# Reviewing a minibinder interface on a DUF4242 domain-containing protein

The binder covers a surface of helices and loops on its target, a DUF4242 domain-containing protein. Charged side chains sit there beside nonpolar ones, and several glycines leave the backbone exposed.

Target sequence: MGRYVIERELPGAGELDEQQLHDISARSNEVLAGMSHIEWVQSWVTDDKLYCVYDAANPEDIAEHARQGGFPCDRVSPVTGTISPETGR

Starting minibinder, 75 residues: MSEEERKRVIFERGLEILRRAARITGDKRAGSMAMIKWLSVMKGDEKAKREIVRFFREKGLNEIAEEFERLAAQL

A model of the two together, with the target as the first chain:
């Protein structure tokens, strides 16, 4: 299992209301229910872009999840490390 | 073909229509929002369906609007 950050260009994403956010989340869960060795961790929604974090054994499953869900998949970056305020203590 | 597979095919065809409309109009934001609304249409949201059709007709894409309506009627 590796961890990946996915960038998804979605112009107007910051204007999605609660129901729309629910609907895209539900679609993601529906696709993931038919897949194995991939896990959605968290997504951040910004004005025109989503930043999504997934754990996957095979990064090609991240692209397949996006294809099935109808989601953009513009860049997939493997996580090689993490830092936080605790790292600097 | 199972009901689940039938709806998946309809969903994919709707995405193709929306991508074509976005390409013709060059309106990426409206295209992105229509694609999100299509998820709601798949769940029976008639308001979302009317909003997508209105987007097409406001852009002068009447043939695409009719194609979309025929597809959505299969739901």

On binder helix 1, F11 rests against target R27 and G69, and E12 forms a salt bridge with target R67. Helix 2 runs from the target's L10–G12 loop to its helix bearing D23, I24 and R27.

All structures and binding effects described here are computed, and none is measured. Each variant is built on the baseline, the best design up to that point, and compared with it. All mutations are in the binder.

## R to L at position 29

All told, the variant with R to L at position 29 is predicted to bind the target more weakly. On helix 2, R29 lies against target P11 and G12 and forms a salt bridge with target E15. Leucine cannot pair with that charge, a plausible cost, although the variant yields no reliable bound structure to check.

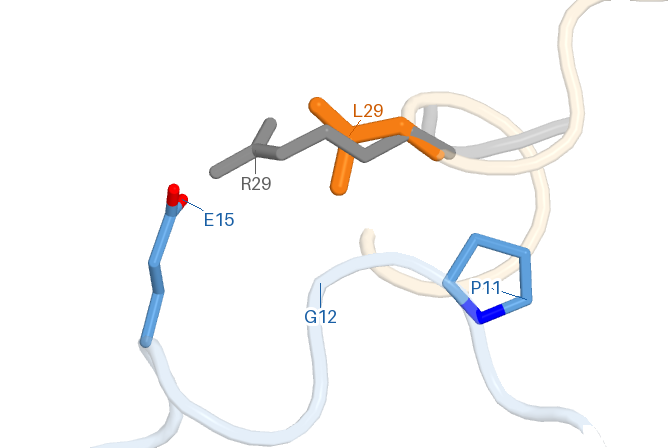
R to L at position 29, with the old side chain gray, the new one orange, and target P11, G12 and E15 blue. Throughout, dashed lines are the polar contacts of just the one model drawn; a bond that most other predictions lack is treated as absent in the text.

## E to Q at position 12 and S to H at position 40

Mutating E to Q at position 12 and S to H at position 40 is expected to lower affinity. Glutamine removes the charge that pairs with target R67, while histidine puts a ring where serine hydrogen-bonds to target D23. The variant's placement is uncertain, and either mutation could be responsible.

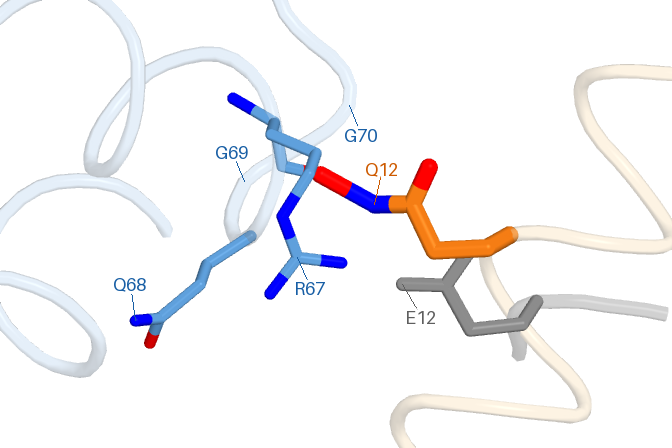
E to Q at position 12, with target R67, Q68, G69 and G70.

## S to A at position 40

The predicted consequence of S to A at position 40 is strengthened binding. Alanine gives up the hydrogen bond and only grazes target D23, while binder L15 gains contact with target G70. Alanine favors helices more than serine does, so it may steady helix 2 while staying small. This variant becomes the baseline.

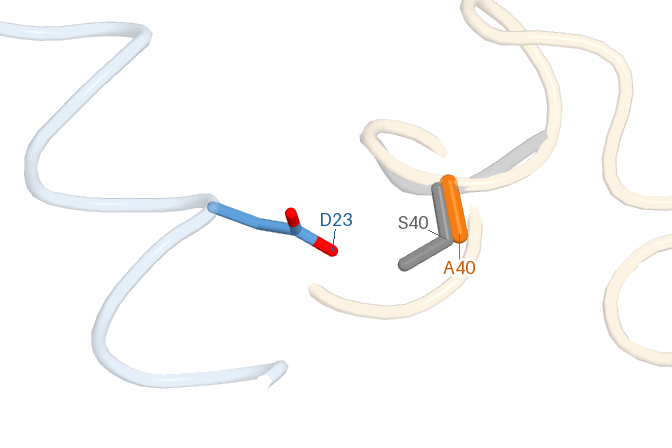
S to A at position 40, with target D23.

## R to E at position 8 and K to R at position 43

Together, R to E at position 8 and K to R at position 43 leave the modelled hold on the target much tighter. On helix 1, R8 has no stable partner, whereas E8 forms a salt bridge with target R27, despite lying near the like charge of target E30. On helix 2, R43 keeps lysine's salt bridge to target D23 and adds packing against target Q19 and D23.

Better charge pairing and arginine's broader end group could both help, but their shares cannot be separated. Both mutations enter the baseline.

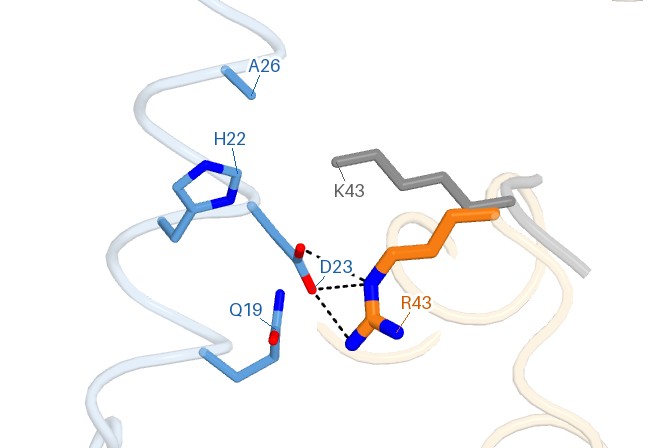
K to R at position 43, with target Q19, H22, D23 and A26.

## F to W at position 11

The variant with F to W at position 11 is predicted to be a poorer binder. Tryptophan stays against target R27 and adds a hydrogen bond to the backbone of target Q68, but loses phenylalanine's contact with target G69. The fit of the ring over that glycine may matter more than the added bond.

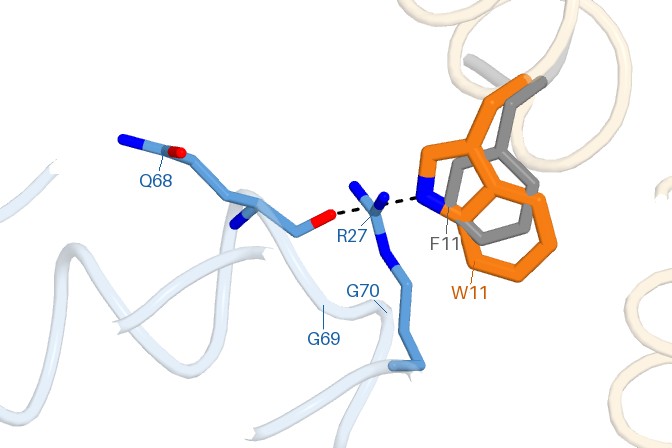
F to W at position 11, with target R27, Q68, G69 and G70.

## M to A at position 35 and R to Y at position 43

Judged against the baseline, the computed hold with M to A at position 35 and R to Y at position 43 is far looser. Binder M35 only brushes target G70, whereas R43 contacts target Q19 and pairs with target D23. Losing that positive charge is a plausible cause, but methionine may also support the binder's fold, and no dependable bound structure emerges.

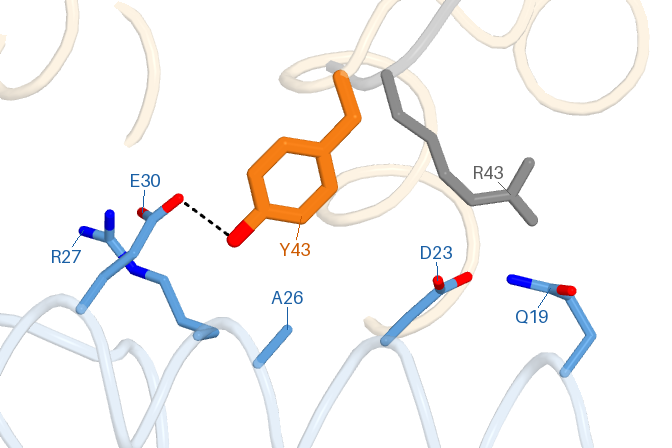
R to Y at position 43, with target Q19, D23, A26, R27 and E30.

## K to L at position 28 and S to N at position 32

Overall, the variant with K to L at position 28 and S to N at position 32 is predicted to bind far more weakly. Locally, little changes on helix 2: position 28 still skims target P11, and position 32 still meets target L10. Elsewhere, binder F11 loses target G69 and binder M33 loses target G12. This suggests a shift in how the binder sits, which either mutation might cause.

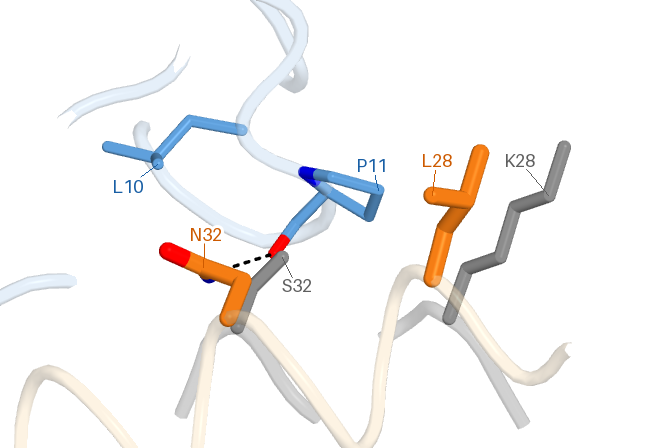
S to N at position 32 and K to L at position 28, with target L10 and P11.

## A to Q at position 40

Mutating A to Q at position 40 is expected to lower affinity sharply. The longer glutamine makes only glancing contact with target Q20 and D23, and binder R43 loses its packing against target Q19 and D23. Extra bulk here seems to disturb the arginine one helical turn away.

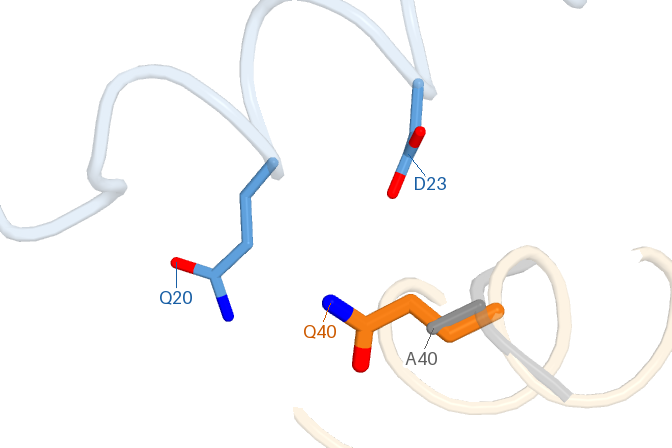
A to Q at position 40, with target Q20 and D23.

## M to A at position 33

The computed consequence of M to A at position 33 is weakened binding. Methionine reaches from helix 2 to target G12 and L16, while alanine makes no lasting contact. Binder F11 also loses target G69. The short side chain probably leaves a nonpolar patch uncovered.

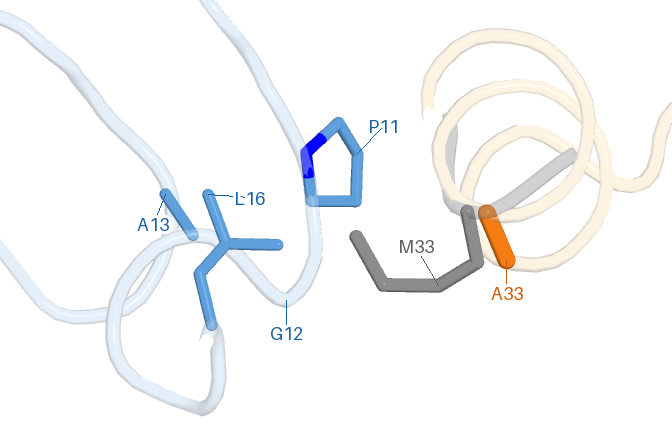
M to A at position 33, with target P11, G12, A13 and L16.

## E to D at position 8 and R to M at position 43

Combining E to D at position 8 with R to M at position 43 leaves the predicted hold much looser. D8 retains the salt bridge to target R27, while M43 touches target D23 but cannot pair with its charge. Binder L39 loses target D23, and binder I36 gains target I24. The missing salt bridge is the likelier explanation, though neither mutation is tested alone.

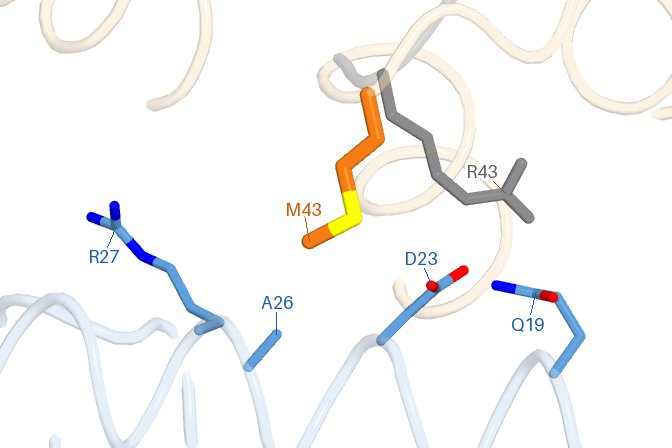
R to M at position 43, with target Q19, D23, A26 and R27.

## R to H at position 29 and S to G at position 32

With R to H at position 29 and S to G at position 32, the variant is modelled as a weaker binder. Histidine keeps contact with target P11 but loses target G12 and the salt bridge to target E15. Glycine makes only faint contact with target L10 and P72, and may loosen the helix. Binder F11 and M33 also lose their target glycines.

New interactions apparently fail to compensate. Binder K28 pairs with target D74, and binder R19 hydrogen-bonds to the backbone of target R67, though this brings like charges together.

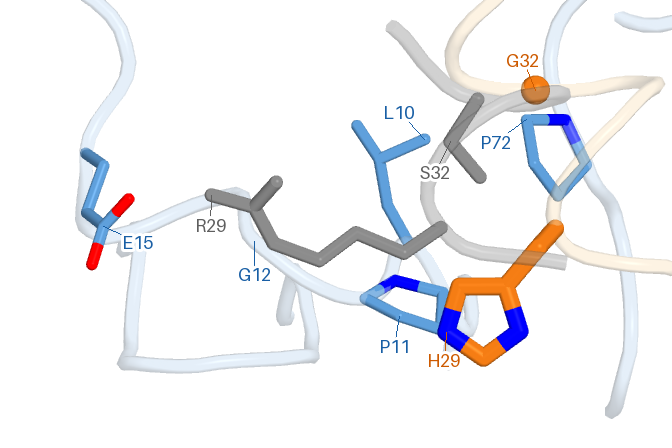
R to H at position 29 and S to G at position 32, with target L10, P11, G12, E15 and P72.

## G to A at position 31

Relative to the baseline, G to A at position 31 gives a firmer predicted hold. Neither residue makes sustained contact with the target, so contacts do not explain the gain. Replacing a flexible glycine may help helix 2 keep its bound shape. The mutation is carried into the baseline.

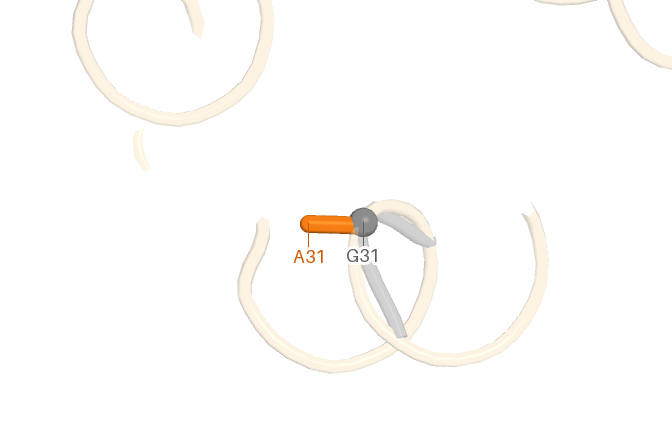
G to A at position 31, with no target residue near enough to be drawn.

## E to A at position 8 and L to V at position 39

All told, the variant with E to A at position 8 and L to V at position 39 is computed to bind far more weakly. Alanine forfeits the salt bridge to target R27. Valine, shorter and less suited to a helix than leucine, keeps target D23 and R27 but no longer reaches target I24. Binder R43 also loses target Q19.

Binder F11, S32 and I36 gain contacts with target G70, P11 and L10, respectively, seemingly too little to offset the losses. Either mutation, or both, may account for the drop.

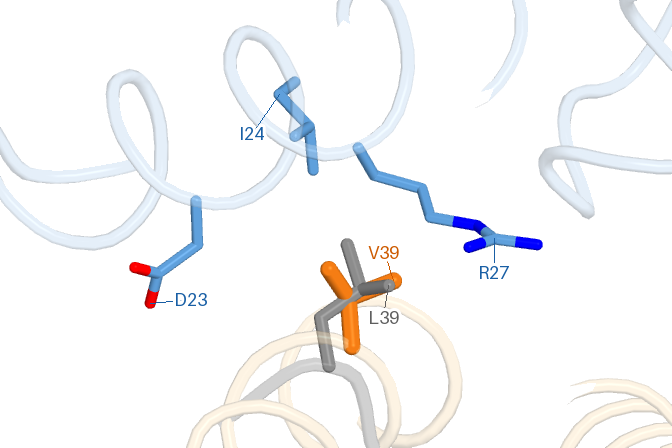
L to V at position 39, with target D23, I24 and R27.

## K to W at position 28

Mutating K to W at position 28 is expected to reduce affinity greatly. Like lysine, tryptophan hardly engages target P11. Binder S32 loses its packing on that proline, while binder I36 gains target I24. The large ring may unsettle the approach to the loop, but these small changes do not fully explain so large an effect.

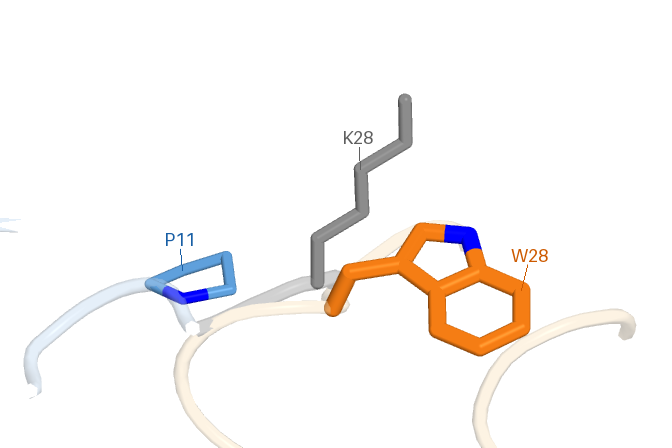
K to W at position 28, with target P11.

## L to K at position 15 and M to F at position 33

The predicted consequence of L to K at position 15 and M to F at position 33 is greatly weakened binding. On helix 1, leucine rests on target G70. Lysine instead hydrogen-bonds to the backbone of target R67 and Q68 and brings a positive charge near target R27. F33 keeps methionine's contacts with target G12 and L16, but binder R29 loses target G12 and binder S32 loses target P11. Charge repulsion and crowding by the rigid ring are both possible causes.

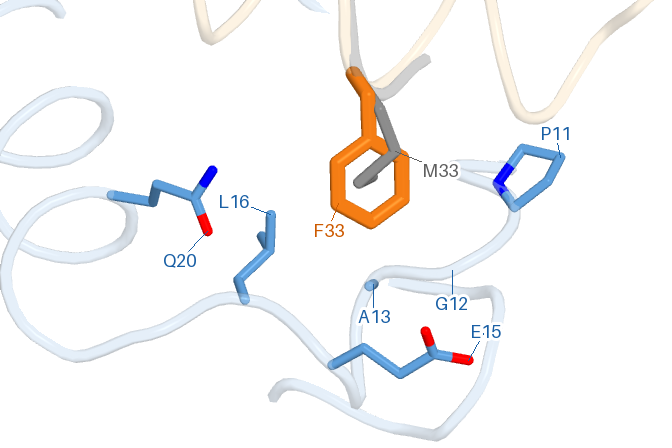
M to F at position 33, with target P11, G12, A13, E15, L16 and Q20.

## F to L at position 11

Changing F to L at position 11 leaves the modelled hold much looser than the baseline's. Leucine still meets target R27 but misses target G69, and binder M33 loses target G12. Since the larger tryptophan also misses G69, phenylalanine's shape appears to matter beyond its nonpolar character.

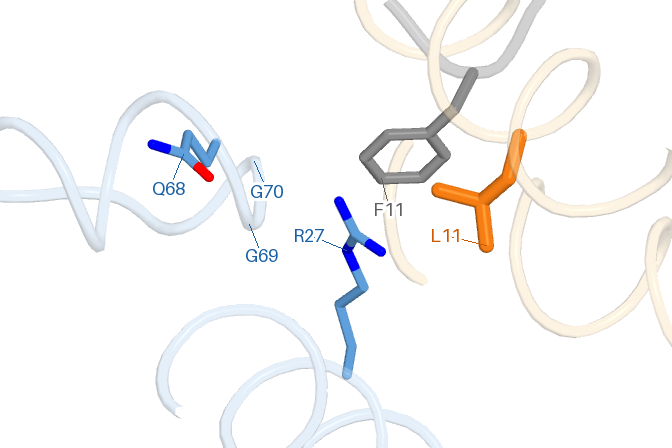
F to L at position 11, with target R27, Q68, G69 and G70.

## The resulting design

The best design carries R to E at position 8, G to A at position 31, S to A at position 40 and K to R at position 43. It is predicted to bind far better than the starting design, and its interface is modelled with confidence.

Final sequence: MSEEERKEVIFERGLEILRRAARITGDKRAASMAMIKWLAVMRGDEKAKREIVRFFREKGLNEIAEEFERLAAQL

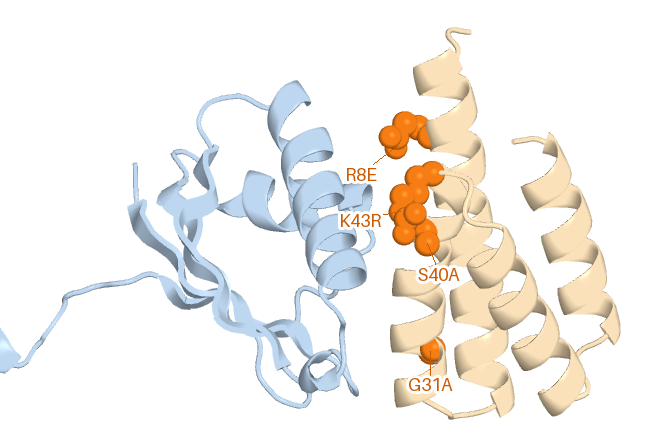
The whole final complex, with the target pale blue, the binder pale orange and the side chains that differ from the start as orange spheres.

## What this target wants from a binder

The predictions favor complementary charges around the site: binder E8 with target R27, R29 with target E15, R43 with target D23, and E12 with target R67. The evidence for positions 8, 12 and 43 comes only from paired mutations.

Between these charges, they favor closely fitted nonpolar side chains: phenylalanine at binder position 11 against target R27 and G69, and methionine at 33 against target G12 and L16. Leucine at 15 covers target G70, and leucine at 39 reaches target I24, though neither is varied alone. Binder I36, never mutated, lies on target L16 and Q20.

Along helix 2, the predictions prefer small, helix-forming alanine at 31 and 40, with lysine retained at 28 and serine at 32. They argue against tryptophan at 28, bulk at 40, resizing the side chain at 11, truncating the one at 33, and removing paired charges. An added hydrogen bond is no assurance of better predicted binding when existing packing is lost.